# Nanobody design against a bacterial four helix bundle protein

Target, a bacterial four helix bundle protein: MIFPSDERYALSDQLKRSANAIIANIAESHGRYAYKDKVRVLYIARGEIVETRSHLAVAYGRDYIKQSTFTDLNRRYTMLTQSLNLYIKNLQSK

Starting nanobody, numbered sequentially along the chain: DVQLQESGGGLVQAGGSLRLSCAASGSDLSDSLAGWWRQAPGKEREFVARITLFGTTTLADSVKGRFTISIDSAENTLALQMNRLKPEDTAVYYCFAFNGGFYWGQGTQVTVSS

Co-folded model of the target and the binder:
């Protein structure tokens, strides 16, 4: 995915930062001992999913990505949100 | 459930290359958050590389320009191509995936000799 303009570069960086933060926070939660600490870090990851989806919507609205690409990624992030929420619920039942 | 199996580790001279592979079963890696971490003796596990759902990759500063991460959707594998290896890259390398749960492989040893 290539964003050649200054505006496209800034949005691309924001998208990359928030998307990367999702997996970084999920991985960090694994290293936490207390289940409450795990959940707190996972909530941060959930917030980064929302930010990533917002950046994707802006990119789509500005025609930086095709409708087919946006639809597929939107589905994948919806599934990830559902997976993360189930994992959080499982941790909270302990 | 999801299982991850690393392979491709070994002994290599400095300046050499290795390609690590992580085979996944029970889950489609193209729908997963995936990455590689490593752990040197006496140190905490550290980030090496990750790939997002839309295919954007991020590398740790220490390996940027030398390592490449990719997913082969047809083979359902996560790969780490490691070039210009240095002795400080010596570690056990772990693949990581999140898809409905948090999963690590068992690790593969990479040893880089002078």
């Amino acid at each position: 995915m290539i964003f050649p303009s200054d505006e496209r570069y800034a949005l691309s960086d924001q998208l990359k930062r928030s998307a990367n933060a999702i997996i970084a926070n999920i991985a960090e939660s694994h290293g936490r001992y207390a289940y409450k600490d795990k959940v707190r870090v996972l909530y941060i990851a959930r917030g980064e999913i929302v930010e990533t989806r917002s950046h994707l919507a802006v990119a789509y609205g500005r025609d930086y990505i095709k409708q087919s690409t946006f639809t597929d990624l939107n589905r994948r992030y919806t599934m990830l949100t559902q997976s993360l929420n189930l994992y959080i619920k499982n941790l909270q039942s302990k | 459930d999801v299982q991850l199996q690393e392979s491709g580790g070994g002994l290599v001279q400095a300046g050499g290359s290795l390609r690590l592979s992580c085979a996944a079963s029970g889950s489609d890696l193209s729908d997963s958050l995936a990455g590689w971490w490593r752990q040197a003796p006496g140190k905490e596990r550290e980030f090496v590389a990750r790939i997002t759902l839309f295919g954007t990759t991020t590398l740790a500063d220490s390996v940027k320009g030398r390592f490449t991460i990719s997913i082969d959707s047809a083979e359902n594998t996560l790969a780490l191509q490691m070039n210009r290896l240095k002795p400080e890259d010596t570690a056990v390398y772990y693949c990581f995936a999140f898809n409905g749960g948090f999963y690590w492989g068992q690790g593969t040893q990479v040893t880089v000799s002078s």

All structures here were modeled, so every binding effect is a prediction rather than a measurement.

## Trial 1: L53->N

For binding to the target, L53->N was predicted to be detrimental, and the starting design remained the template. In CDR2, L53 had packed against target R76, Y77 and L80, with a backbone hydrogen bond to R76. The asparagine variant could not be placed reliably, suggesting that this largely hydrophobic patch needed a nonpolar partner.

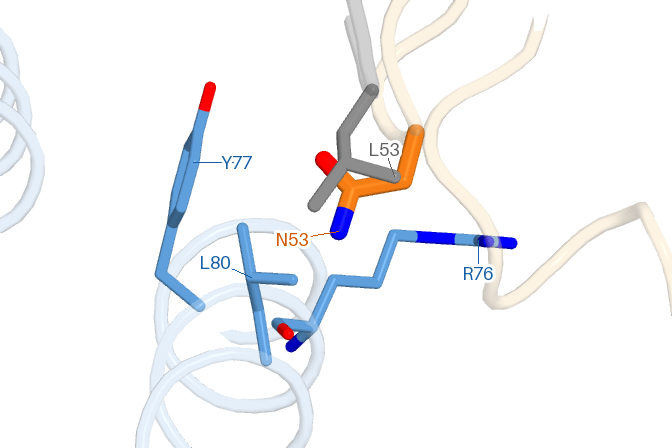
L53->N with the old side chain in gray, the new in orange, and target R76, Y77 and L80 in blue. Only one of the repeated predictions is pictured each time, with dashes for its possible hydrogen bonds; the text follows the consensus of the predictions, so the two can differ.

## Trial 2: T56->S

With T56->S, binding was likely to be better, and this became the template. CDR2's T56 had rested on target K16. Serine only grazed that lysine, while binder F54 gained contact with it, so removing the methyl group may have made room for the ring.

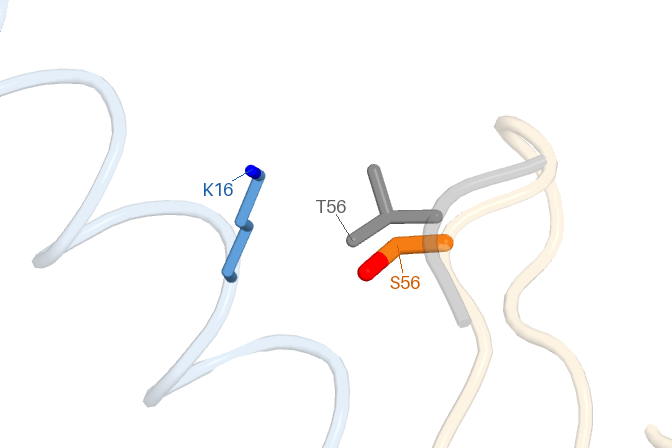
T56->S beside target K16.

## Trial 3: F98->W

After F98->W, the binder showed a predicted gain in affinity, and the swap was kept. This CDR3 position contacted target I26, L80, S83, L84 and Y87 with either ring. Tryptophan probably filled the mostly hydrophobic site more fully, outweighing the loss of binder L53's contact with target L80, F54's with Y77, and G100's backbone hydrogen bond to S83.

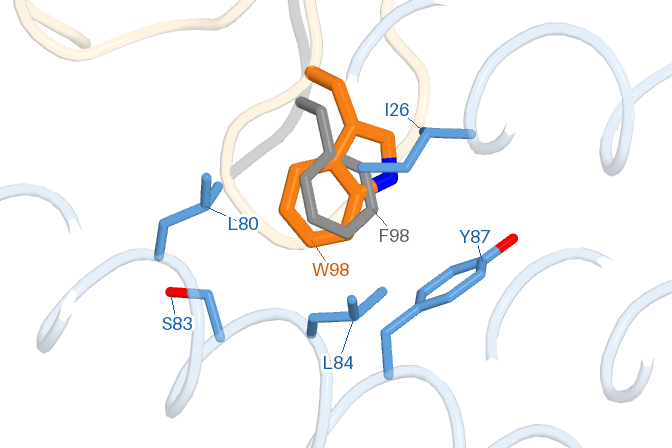
F98->W among target I26, L80, S83, L84 and Y87.

## Trial 4: N99->F

N99->F was computed to be detrimental to binding and was dropped. Neither residue at this CDR3 position touched the target consistently. Binder L33 gained contact with target I22, and binder W98 traded packing on target S83 for a hydrogen bond, but these shifts did not clearly explain the result.

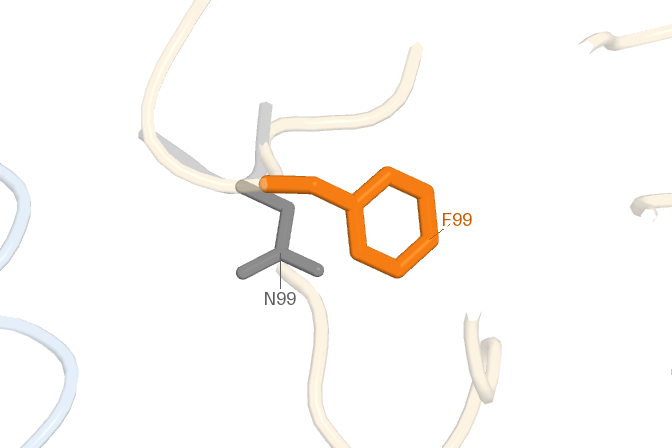
N99->F, with no target residue close enough to draw.

## Trial 5: L33->F

With L33->F, binding was likely to be far poorer, so the template stood. CDR1's L33 had sat against target I23 and L80, and phenylalanine also reached I22 and I26. Despite the extra contacts, the rigid ring may have crowded a space that leucine already fitted.

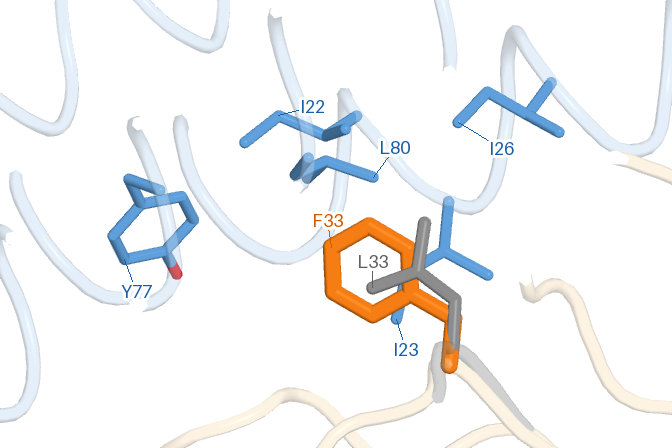
L33->F near target I22, I23, I26, Y77 and L80.

## Trial 6: F102->W

After F102->W, predicted affinity was on a par with the template's, and the swap was not kept. CDR3's F102 had packed on target I26, H30 and Y87. Tryptophan exchanged Y87 for A27 and hydrogen-bonded to H30. Elsewhere, binder D31 and F54 gained contacts while W37 and W98 lost some, so the changes may have canceled out.

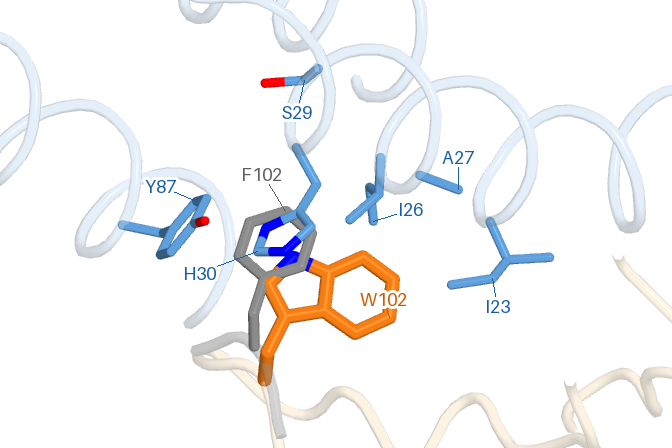
F102->W near target I26, A27, H30 and Y87.

## Trial 7: A34->T

For binding to the target, A34->T was predicted to be beneficial, and it joined the template. This CDR1 position had no lasting target contact before or after, leaving the gain unexplained. The branched threonine might have steadied the strand next to binder L33.

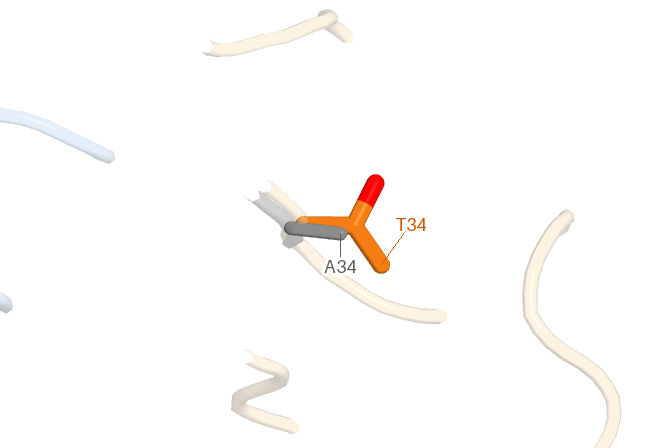
A34->T, with no target residue close enough to draw.

## Trial 8: N99->F

With N99->F on the updated template, binding was likely to be poorer, and asparagine stayed. N99 had brushed target S83, whereas phenylalanine found no stable partner. Binder F54 picked up target M1, and binder R50 lost target A24. The new ring apparently added hydrophobic surface without burying it against the target.

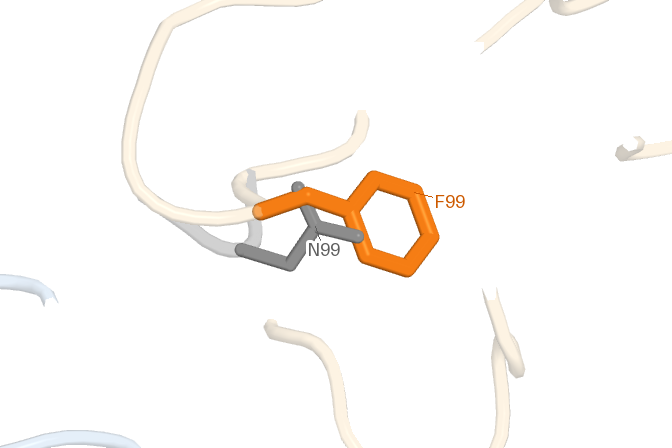
N99->F, with no target residue near enough to show.

## Trial 9: D31->V

After D31->V, the binder showed a predicted loss in affinity, and the swap was discarded. CDR1's D31 had formed a salt bridge with target R76. Valine packed on R76 and M79 instead, probably a poor substitute for charge pairing. Binder R50 and W104 also lost contact with target A24 and H30, respectively.

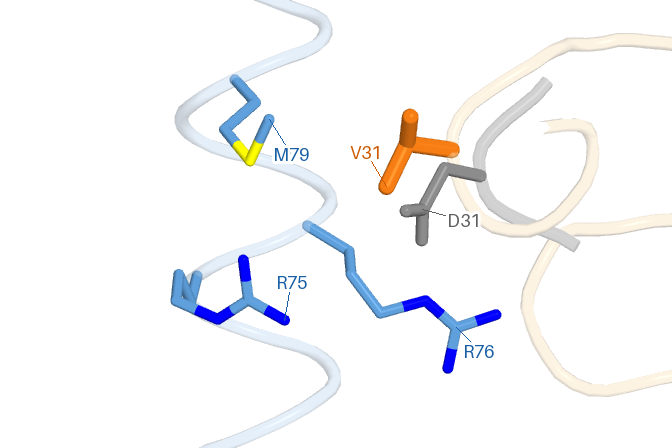
D31->V near target R75, R76 and M79.

## Trial 10: S30->N/D31->L/W98->M

Together, S30->N/D31->L/W98->M were predicted to be highly detrimental, and none was kept. In the template, binder S30's backbone and D31's carboxylate had held target R76, while W98 covered the patch around target L80 and Y87. The variant had no dependable modeled position on the target. Losing both the salt bridge and the large ring was a plausible cause, but no single swap could be blamed.

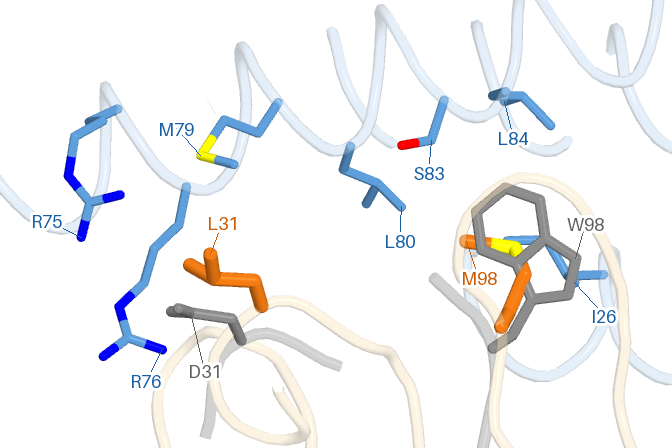
W98->M and D31->L near target I26, R75, R76, L80 and L84.

## Trial 11: T52->N

With T52->N, binding was likely to be far poorer, and the template was unchanged. CDR2's T52 had packed on target A19. Asparagine kept that contact and hydrogen-bonded to target N20, while binder R50's hydrogen bond moved to the backbone of N20. The amide may have fitted badly where the compact threonine had sat, although the contacts did not account for so large a drop.

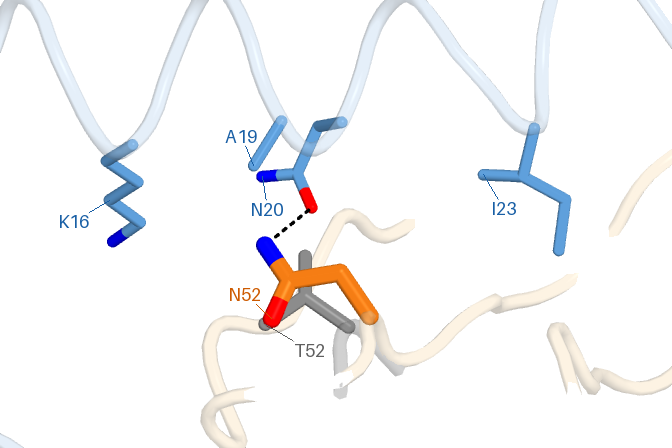
T52->N near target K16, A19, N20 and I23.

## Trial 12: S30->T

After S30->T, modeled affinity was about level with the template's, so serine stayed. Both residues at this CDR1 position hydrogen-bonded to target R76 through the backbone, which probably made the added methyl group unimportant.

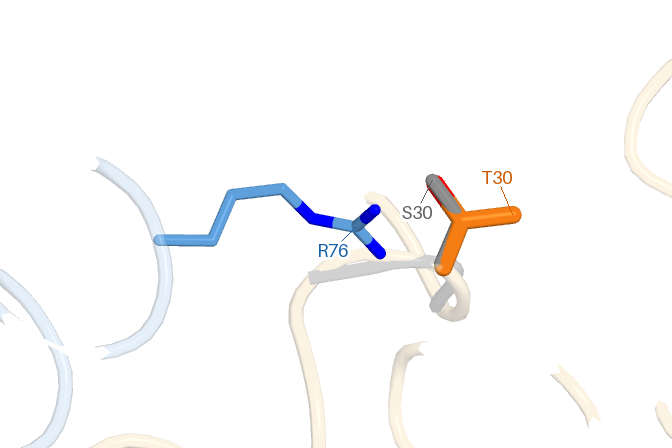
S30->T beside target R76.

## Trial 13: S30->K/L53->F/F102->W

For binding to the target, S30->K/L53->F/F102->W was predicted to be beneficial, and all three swaps entered the template. Binder K30 kept the backbone hydrogen bond to target R76, though it put positive charge near R75 and R76. Binder F53 retained leucine's contacts with target R76 and Y77 and also reached L80. Binder W102 gave up target Y87, kept I26 and H30, added I23 and A27, and hydrogen-bonded to H30.

Elsewhere, binder F96 gained target I23 and binder N99 formed a backbone hydrogen bond to target S83, while binder W37 and R50 each lost some packing. Broader aromatic coverage may have helped, but no swap could be credited individually, and F102->W alone had been neutral on an earlier template.

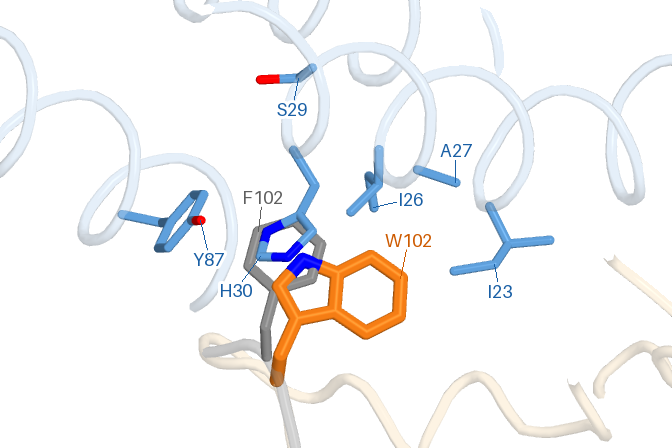
F102->W near target I23, I26, A27, H30 and Y87.

## Trial 14: N99->F

With N99->F in this background, binding was likely to be poorer, and the swap was rejected. Phenylalanine packed on target M79 and S83, but N99's backbone hydrogen bond to S83 disappeared, as did binder W102's contact with target I23. Since the swap had also fared worse when that bond was absent, the ring may simply have suited this part of CDR3 poorly.

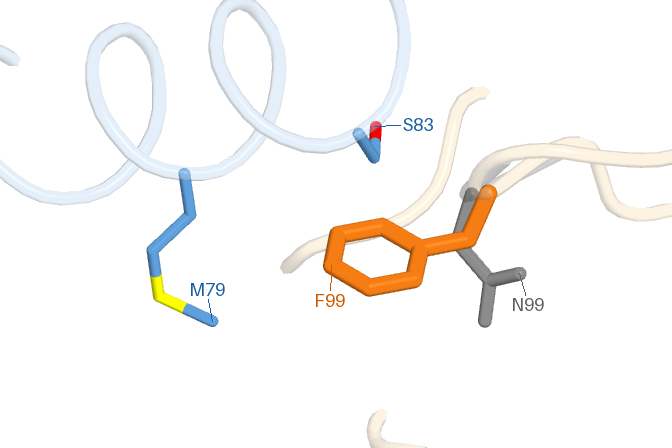
N99->F near target M79 and S83.

## Trial 15: R50->H

After R50->H, the binder showed computed parity in affinity with the template, which kept its arginine. At this CDR2 position, histidine preserved the packing on target N20 and I23 but not the hydrogen bond to N20, suggesting that the bond was dispensable. Binder W37 regained target A27, while binder T58 and W102 lost packing on target N20 and I23, respectively.

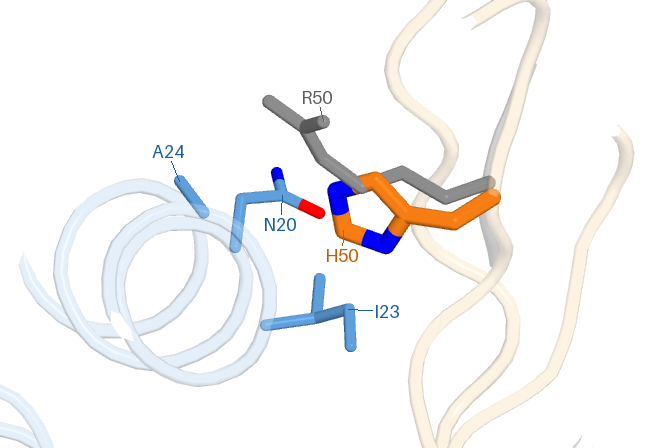
R50->H near target N20, I23 and A24.

## Trial 16: G100->E

G100->E was predicted to be strongly detrimental to binding and was not carried forward. CDR3's G100 had only skimmed target S83 and Y87. Glutamate packed on S83, as did binder W98, but binder N99 lost its hydrogen bond there and binder W102 lost target I23. The loop may have needed glycine's flexibility, or tolerated an unpaired charge poorly.

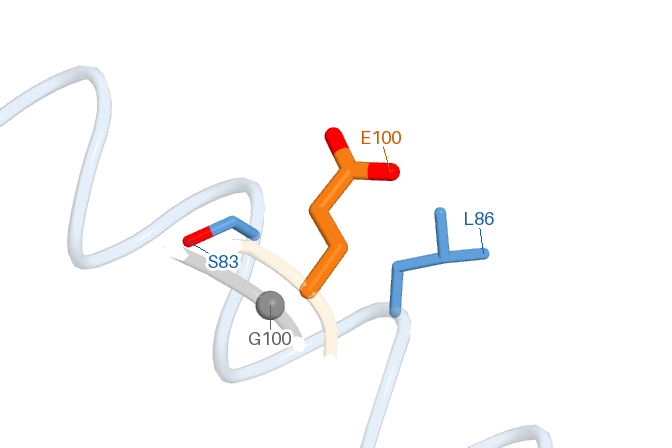
G100->E near target S83 and L86.

## Trial 17: D28->S

With D28->S, binding was likely to be comparable, and the template was retained. Neither side chain at this CDR1 position engaged the target steadily, which probably explained why removing the charge mattered little.

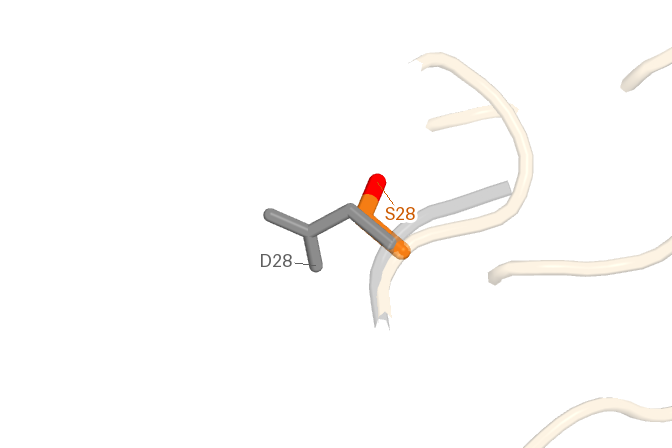
D28->S, with no target residue close enough to draw.

## The best design

The best design was the template from trial 13, carrying S30->K/A34->T/L53->F/T56->S/F98->W/F102->W. It was predicted to bind far better than the start, with a confidently modeled interface.

Final sequence: DVQLQESGGGLVQAGGSLRLSCAASGSDLKDSLTGWWRQAPGKEREFVARITFFGSTTLADSVKGRFTISIDSAENTLALQMNRLKPEDTAVYYCFAWNGGWYWGQGTQVTVSS

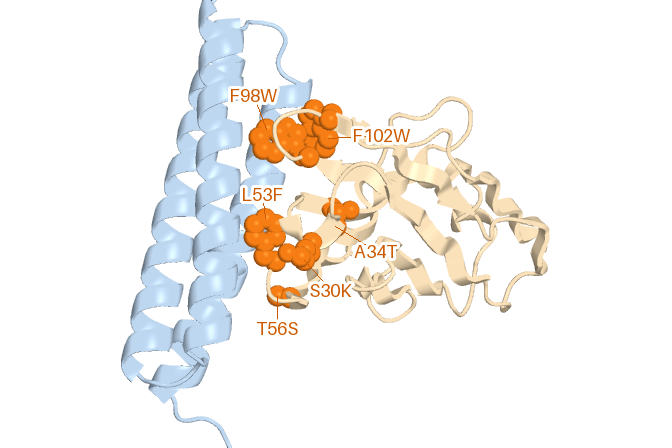
The final complex, with the target in pale blue, the binder in pale orange and the changed side chains as orange spheres.

## What the target wanted

The predictions favored hydrophobic coverage of the target's helices. Binder W98 lay on target I26, L80, L84 and Y87, F53 on R76, Y77 and L80, and F54 on L15, K16, A19 and L73. An aromatic at binder position 102 covered target I26 and H30, with binder F96 and W104 nearby. Target I23 and L80 suited the smaller leucine at binder position 33.

Among polar residues, the models favored binder D31 opposite target R75 and R76, compact T52 at target A19, and small S56 beside target K16. Binder T34 and G100 were preferred despite little or no direct contact, while positions 28, 30 and 50 tolerated the swaps tried singly.

The predictions argued against asparagine at binder positions 52 and 53, phenylalanine at 33 and 99, glutamate at 100, and losing the acid at 31. Added contacts alone did not reliably mean better predicted binding.